Tuning a helical minibinder against a DsrE family protein

A tyrosine stands out from a largely hydrophobic helix on the DsrE family protein from Ferroglobus, offering a binder both a ring to lean on and a hydroxyl for hydrogen bonding. Next to that helix lie a patch of nonpolar strand residues and a more polar rim. All structures and binding outcomes described here were computed, and none was tested by experiment.

Target sequence: MAEKKLVFVLSKGLNYPDIARTTLMLAALSANLGIKTTVFCFQDGVEIMVKGALDKEEVKPGVPTIRQRLNEAIEAGVKIYVCSQTLVVRKIKEEDIIDEVEVAGAATFIYLALEADKVICIG

Starting binder, 65 residues: QNAMDVALEIAREFYDGGKRRVVAELADIFMMLLMRSEDGEITEAEAIAEMREHLAKAREYVRSH

In silico complex, binder last:
């Protein structure tokens, strides 16, 4: 029985919180269904992985936050990468990225995408 | 067809052919093209056109080596 693999692309953050939340929620669901699941972050999706960035998120009663969805994805076993090229372009230091995610380059993304059953981009 | 699909289609050709160094070089180029397209610096069509130019160069490199 072949293992299913999904790659989710996350390029939105606090500027489009609904898209960020939905991406992370679906990735967590995927992992909870037993699918080998990766989230690969680019551009604004990398920025939400900077230490303290999600402290700016507005909290509304009954509305999930990006922080909650991120924690759920991590707990479900989703592997999360941040794009090293985005770090360079946006002048983000690797030391400022949260410990729960890994920095990876374009080749890593392409290999993961080619080995996946689907690459999913929401938004 | 979108730019991500084109990038992966091109990379697949060289990946299936065992040309991992070519795949790695294309990955760097395609990532920058995708990001420039998303930022509006170039159009999606322009990104795809440049990807296809790199496909042609990569095919020629593989044929001659």
């Amino acid at each position: 029985m072949a293992e299913k693999k999904l790659v989710f692309v996350l390029s939105k953050g606090l500027n489009y919180p609904d898209i960020a939340r939905t991406t992370l929620m679906l990735a967590a669901l995927s992992a909870n269904l037993g699918i080998k699941t990766t989230v690969f972050c680019f551009q604004d999706g990398v920025e939400i992985m900077v230490k303290g960035a999600l402290d700016k998120e507005e909290v509304k009663p009954g509305v999930p936050t990006i922080r909650q969805r991120l924690n759920e994805a991590i707990e479900a076993g989703v592997k999360i990468y941040v794009c090293s090229q985005t770090l360079v372009v946006r002048k983000i230091k690797e030391e400022d990225i949260i410990d729960e995610v890994e920095v990876a380059g374009a080749a890593t993304f392409i290999y993961l995408a080619l080995e996946a059953d689907k690459v999913i981009c929401i938004g | 067809q979108n730019a991500m699909d084109v990038a992966l289609e091109i990379a697949r050709e060289f990946y299936d052919g065992g040309k991992r160094r070519v795949v790695a070089e294309l990955a760097d180029i395609f990532m920058m093209l995708l990001m420039r397209s998303e930022d509006g610096e170039i159009t999606e069509a322009e990104a795809i056109a440049e990807m296809r130019e790199h496909l042609a160069k990569a095919r020629e490199y593989v044929r001659s080596h």

The tyrosine is the target's Y111, and two of the binder's three helices met the surface around it. From helix 1, M4, L8, R12 and Y15 lay along a stretch of the target running from F109 to V119. From helix 2, R20 and V23 touched the target's Y111, A27 and M31 sat over its A106, and M35, E38 and D39 reached its Q43. This design was the first lead, and each round made substitutions in the current lead and was judged against it.

Round 1 combined A11→K and M32→F, and the variant was predicted to bind much more weakly. The binder's A11 had grazed the target's I110 and L114, while M32 had rested on the target's Q85. The variant could not be placed reliably, so its contacts are unknown. A charge beside nonpolar residues or a rigid ring against glutamine could each have been responsible.

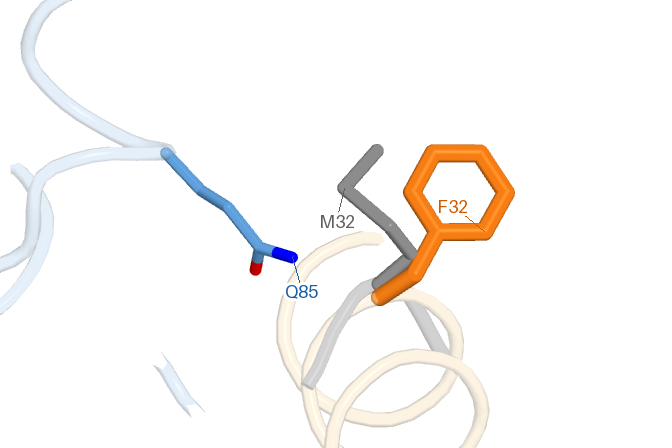
M32→F overlaid on the earlier pose near the target's Q85, with the old side chain gray, the new one orange and target residues blue. Each close-up shows one of several predicted models, with close polar atoms joined by dashes; the text counts only contacts that most of the models share.

Round 2 made R21→D and A24→E, which came out ahead in the prediction. Binder position 21 had no lasting target contact before or after. A24 had only brushed the target's A107 and Y111, whereas the longer E24 lay against both and hydrogen-bonded to Y111, as the binder's R20 lost its backbone bond to that tyrosine. Carboxylates pair well with tyrosine hydroxyls, making E24 the likelier contributor, though it was not tested alone. Both substitutions were kept.

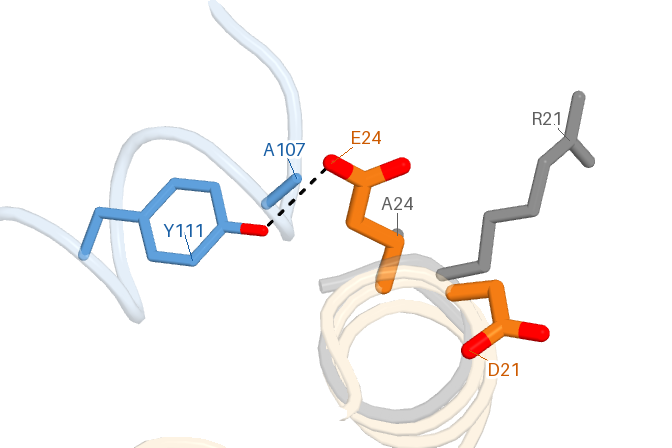
A24→E and R21→D, with the target's A107 and Y111.

Round 3 tried V23→Y, and predicted binding became far weaker. The binder's compact valine had sat against the target's Y111, and with tyrosine no dependable arrangement emerged. The space probably could not take a second ring.

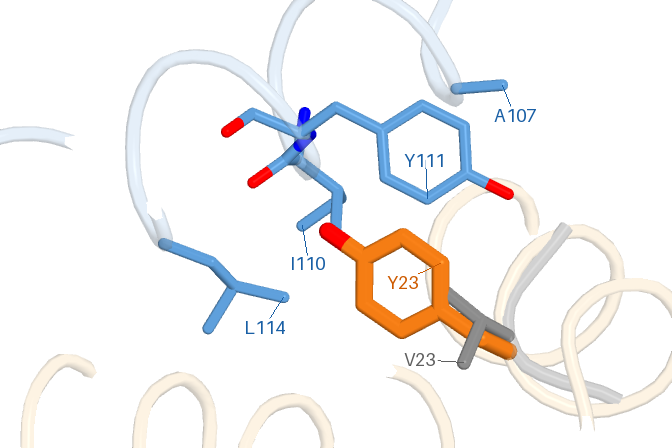
V23→Y overlaid on the earlier pose, with the target's A107, I110, Y111 and L114.

Round 4 paired L8→F with A27→S and fell far behind in the prediction. The binder's L8 had touched the target's A113, and A27 its A106 and I110. The variant's position was uncertain. Extra bulk at 8 or a hydroxyl in the nonpolar contact at 27 might have disturbed the fit.

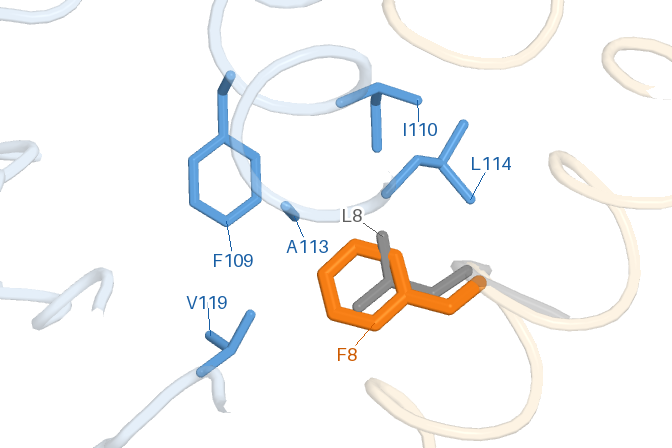
L8→F among the target's F109, I110, A113, L114 and V119.

In round 5, M35→S was predicted to bind more weakly. The binder's methionine had spanned the target's Q43, Q85 and T86, with a backbone hydrogen bond to Q43. Serine lost that bond and touched only Q43, suggesting that this position needs the reach of a long side chain.

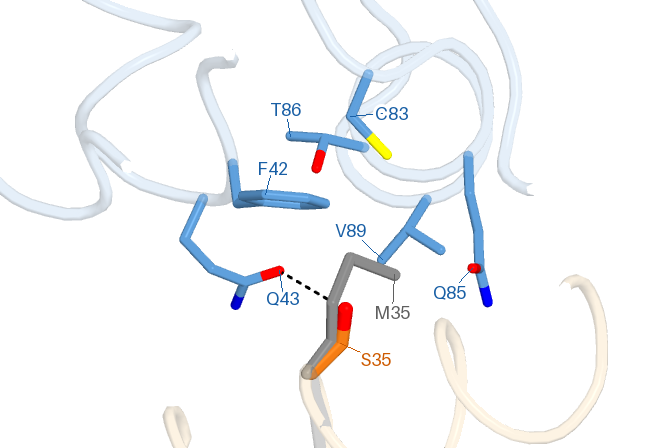
M35→S with the target's F42, Q43, C83, Q85, T86 and V89.

Round 6 brought D28→G, M32→N, E38→V and H54→A, a set predicted to bind more tightly. The binder's E38 had made a hydrogen bond to the target's S11 and a salt bridge to its K12. Valine gave these up and nestled against the target's S11, F42 and Q43. Binder position 28 stayed marginal, N32 drew back from the target's Q85, and position 54 remained off the interface. Elsewhere, the binder's M4 gained the target's C121 and A11 settled against L114, while E24 lost A107. Nonpolar packing may have outweighed polar bonds that compete with water, but no single substitution can take the credit. All four entered the current lead.

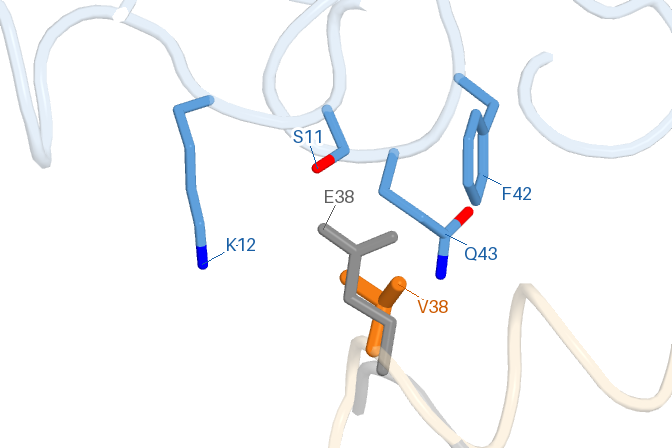
E38→V with the target's S11, K12, F42 and Q43.

Round 7 made R12→I, A27→G, M31→F and V38→P, and predicted binding dropped steeply. The binder's R12 had hydrogen-bonded to the backbone of the target's L114, and M31 had reached among its F40, C83, Q85, A106 and F109. No trustworthy complex was obtained. Isoleucine cannot make that side-chain bond, phenylalanine is less pliable than methionine, and glycine and proline both tend to destabilize helices, so several explanations were possible.

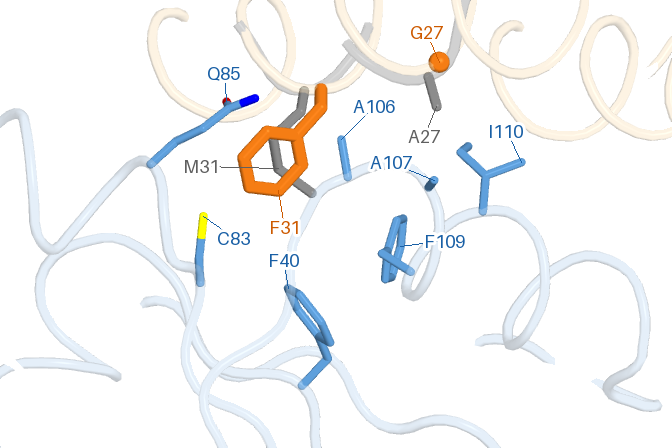
M31→F and A27→G overlaid on the earlier pose, with target residues including F40, C83, A106, F109 and I110.

Round 8 tested M4→Y, R20→M, V23→L and V38→Q, which came out far behind in the prediction. The binder's Y4 kept the target's F109 and C121 and added V9. Position 20 still only skimmed the target's Y111, and L23 held that contact, but Q38 loosened from the target's S11, F42 and Q43. The binder's E24 regained A107 but no longer packed against Y111, Y15 lost its hydrogen bond to the target's E115, and D39 lost a salt bridge that the lead made with the target's R90. Losses so far apart suggest that the whole binder had shifted.

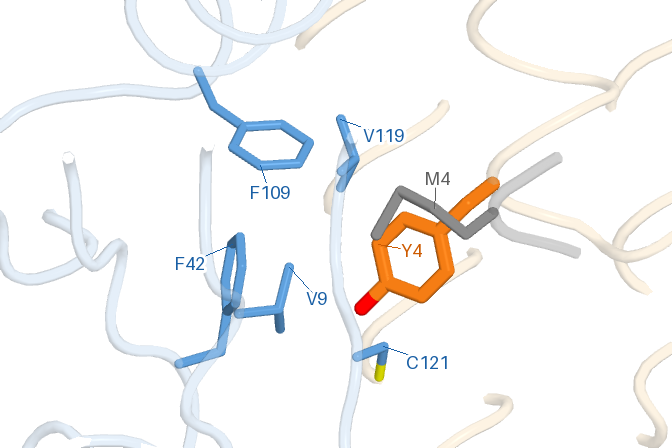
M4→Y with the target's V9, F42, F109, V119 and C121.

Round 9 introduced L8→V, A11→V, M35→L and D39→N, giving much weaker predicted binding. The binder's L8 had covered the target's A113 and V119, M35 its F42, Q43 and Q85, and D39 had bonded to its Q43 and R90. The new contacts could not be established. Branched side chains may have fitted poorly, and neutral asparagine cannot form a salt bridge.

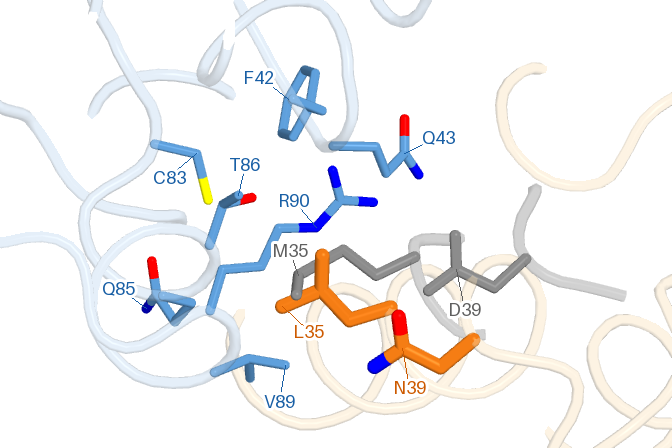
M35→L and D39→N, with target residues including F42, Q43, Q85 and R90.

With A11→L, A27→E, N32→D and D39→G, round 10 was predicted to bind far more weakly. The binder's two alanines had flanked the target's I110, and N32 had only grazed its Q85. The variant found no clear seat. Enlarging both alanines, one with a charge, may have pushed the helices off the target, while glycine removed the carboxylate that had paired with the target's R90.

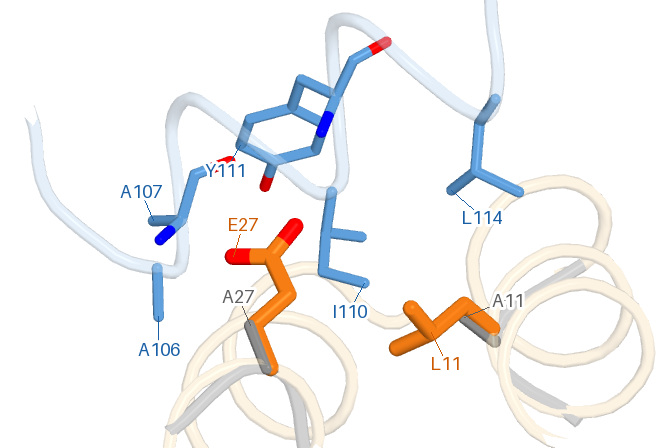
A27→E and A11→L overlaid on the earlier pose, with the target's A106, A107, I110, Y111 and L114.

Round 11 made only R12→V, and it landed far behind in the prediction. The binder's arginine had both lain along the target's L114 and hydrogen-bonded to its backbone. With valine, the placement became unreliable. Because this substitution stood alone, it suggests that arginine's length, its hydrogen-bond donors or both were important.

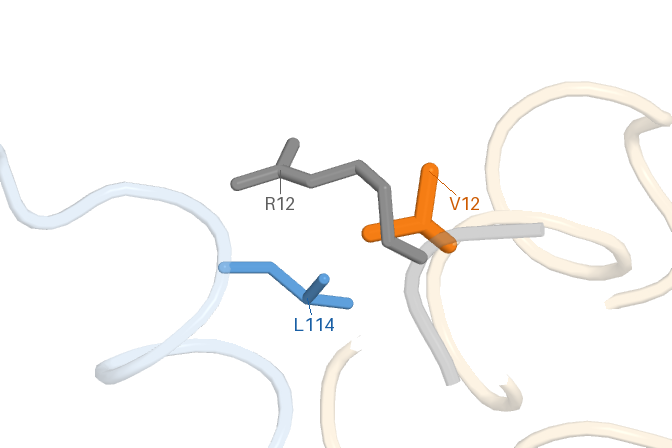
R12→V beside the target's L114.

Round 12 combined M4→N, R12→E, R20→Q and L34→F, and predicted binding was much weaker. The binder's M4 had covered the target's F109 and C121, while R20 and L34 had scarcely met its Y111 and F42. No credible pose resulted. Asparagine is a poor match for a nonpolar patch, and losing the binder's R12 may have sufficed by itself.

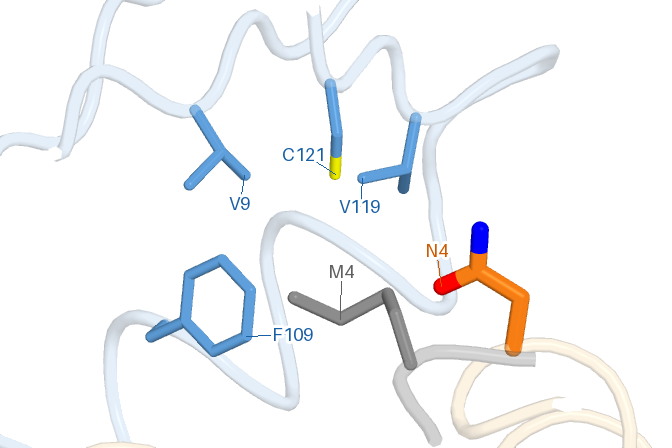
M4→N overlaid on the earlier pose, with the target's V9, F109, V119 and C121.

Round 13 tried S37→D, which was predicted to bind more tightly. Neither side chain made a persistent contact with the target, so the contacts do not explain the gain. D37 was carried into the current lead.

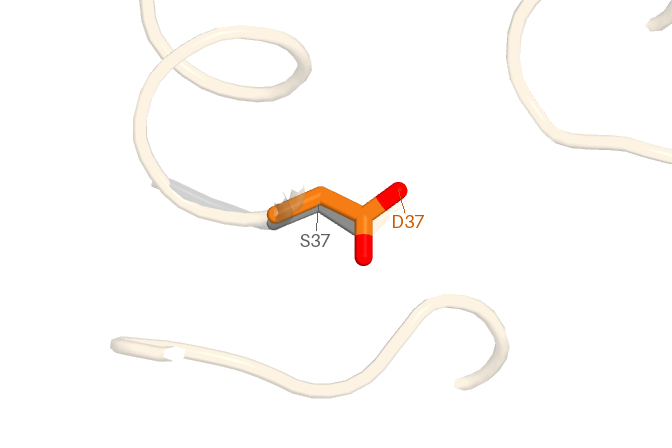
S37→D, with no target residue near enough to be drawn.

Round 14 made L8→F, E24→N, A27→I and D39→A and came out far behind in the prediction. The binder's E24 had hydrogen-bonded to the target's Y111, and D39 to its Q43 and R90. The variant's orientation was unresolved. It removed both carboxylates while adding bulk over the target's A113 and A106, and any of these changes could have hurt.

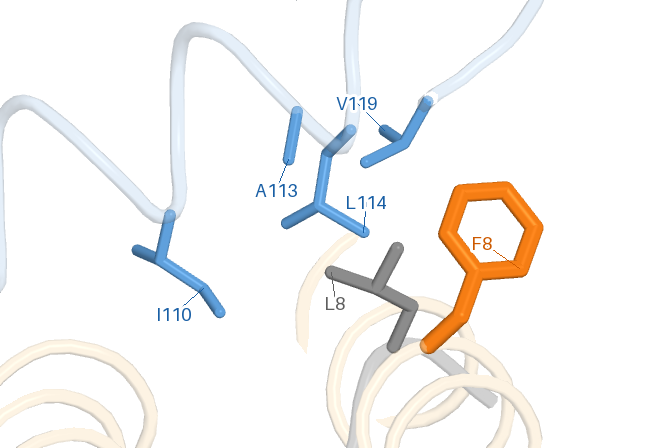
L8→F overlaid on the earlier pose, with the target's I110, A113, L114 and V119.

In round 15, Y15→R was predicted to bind much more weakly. The binder's tyrosine had rested on the target's Y111 and L114 and hydrogen-bonded to its E115. Arginine might in principle pair with that glutamate, but no convincing complex appeared. A flexible charged chain apparently could not replace the flat ring and its hydroxyl.

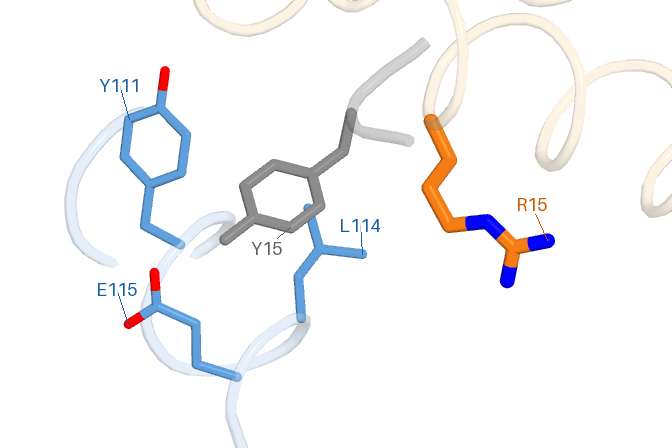
Y15→R overlaid on the earlier pose, with the target's Y111, L114 and E115.

Round 16 tested A11→V, Y15→W, A27→M and M35→A, and predicted binding fell sharply. The resulting contacts could not be read with any certainty. Tryptophan kept an aromatic surface for the target's Y111 but lacked the hydroxyl for E115. The larger residues at binder positions 11 and 27 may also have crowded the target's I110, and alanine at 35 lacked methionine's reach toward F42 and Q85.

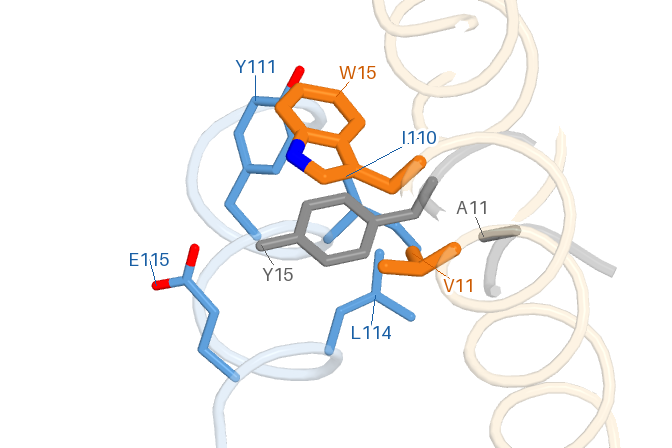
Y15→W and A11→V overlaid on the earlier pose, with the target's I110, Y111, L114 and E115.

Round 17 paired Y15→Q with D39→S and trailed far behind in the prediction. Its binding geometry remained in doubt. Both new side chains can hydrogen-bond, but glutamine offered no ring to the target's Y111 and L114, and serine no charge to its R90. Polarity alone was seemingly not enough.

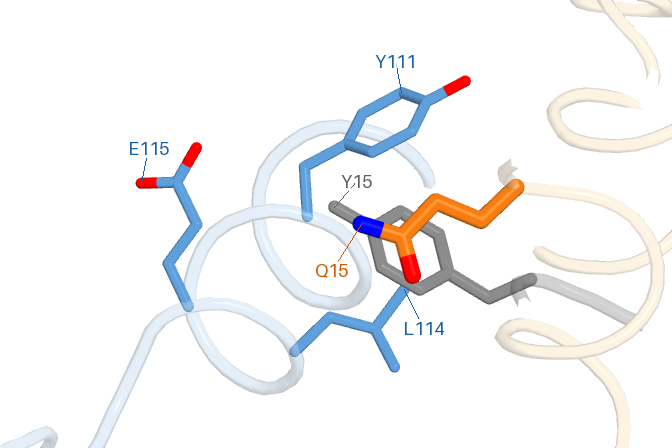
Y15→Q with the target's Y111, L114 and E115.

Round 18 made M4→Y and R12→M, a pair predicted to bind far more weakly. No well-defined complex was found. Methionine kept much of arginine's length but could not bond to the backbone of the target's L114, which fits a role for that bond. The ring introduced near the target's F109 and C121 may have shared the blame.

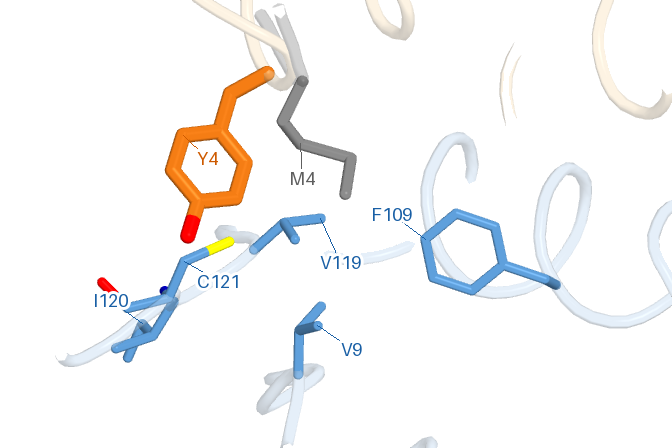
M4→Y overlaid on the earlier pose, with the target's V9, F109, V119, I120 and C121.

Round 19 tried L8→F alone, and it came out behind in the prediction. The binder's phenylalanine kept the target's A113 and V119 and added F109 and I110. The binder's E24 regained A107, while M4 traded the target's C121 for V9. The ring may have displaced its neighbor, so that touching more residues did not mean fitting better. This loss was milder than those in rounds 4 and 14, hinting that the accompanying substitutions had also done harm there.

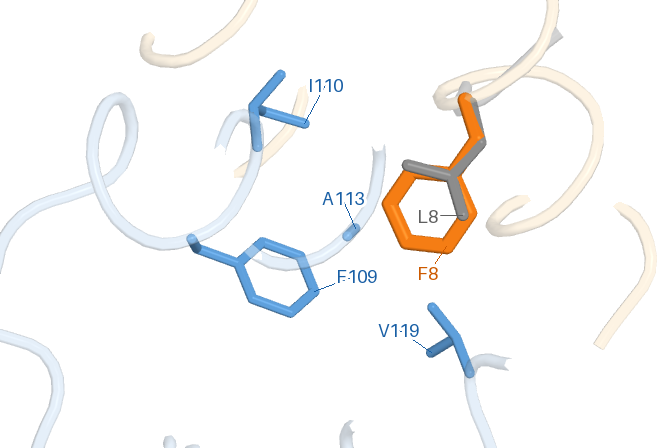
L8→F with the target's F109, I110, A113 and V119.

The best design was the lead from round 13, carrying R21→D, A24→E, D28→G, M32→N, S37→D, E38→V and H54→A. It was predicted to bind much more tightly than the starting binder, with a confidently modeled interface.

Final binder: QNAMDVALEIAREFYDGGKRDVVEELAGIFMNLLMRDVDGEITEAEAIAEMREALAKAREYVRSH

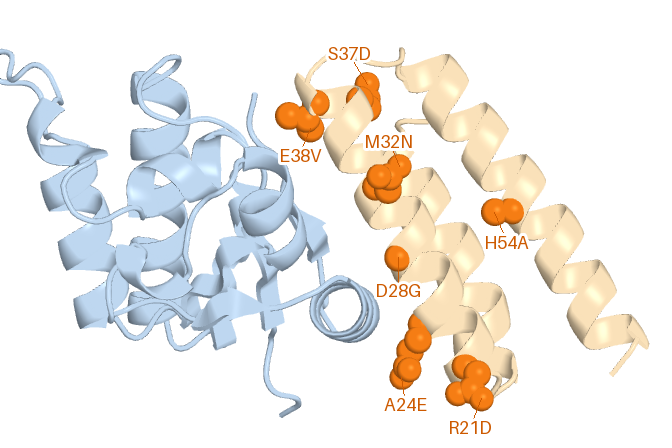
The final complex, with the target pale blue, the binder pale orange and the side chains that differ from the start as orange spheres.

On this target, the predictions favored surrounding Y111 with a tyrosine at binder position 15, a compact valine at 23 and a glutamate at 24. They favored arginine at 12 for the backbone of the target's L114, leucine at 8 over its A113 and V119, and a long methionine at 35 across its F42, Q43 and Q85. Single substitutions supported the choices at 8, 12, 15, 23 and 35, and also favored aspartate at 37 for no evident reason.

Less certainly, because they were changed only in combination, the predictions favored alanines at binder positions 11 and 27 beside the target's I110, flexible methionines at 4 and 31 around its F109, valine at 38 against its S11 and Q43, and aspartate at 39 for its Q43 and R90. They argued against rings at binder positions 8 and 23, against shortening 35, against replacing the alanines at 11 and 27, and against giving up the side chains at 12 and 15 that both pack and hydrogen-bond.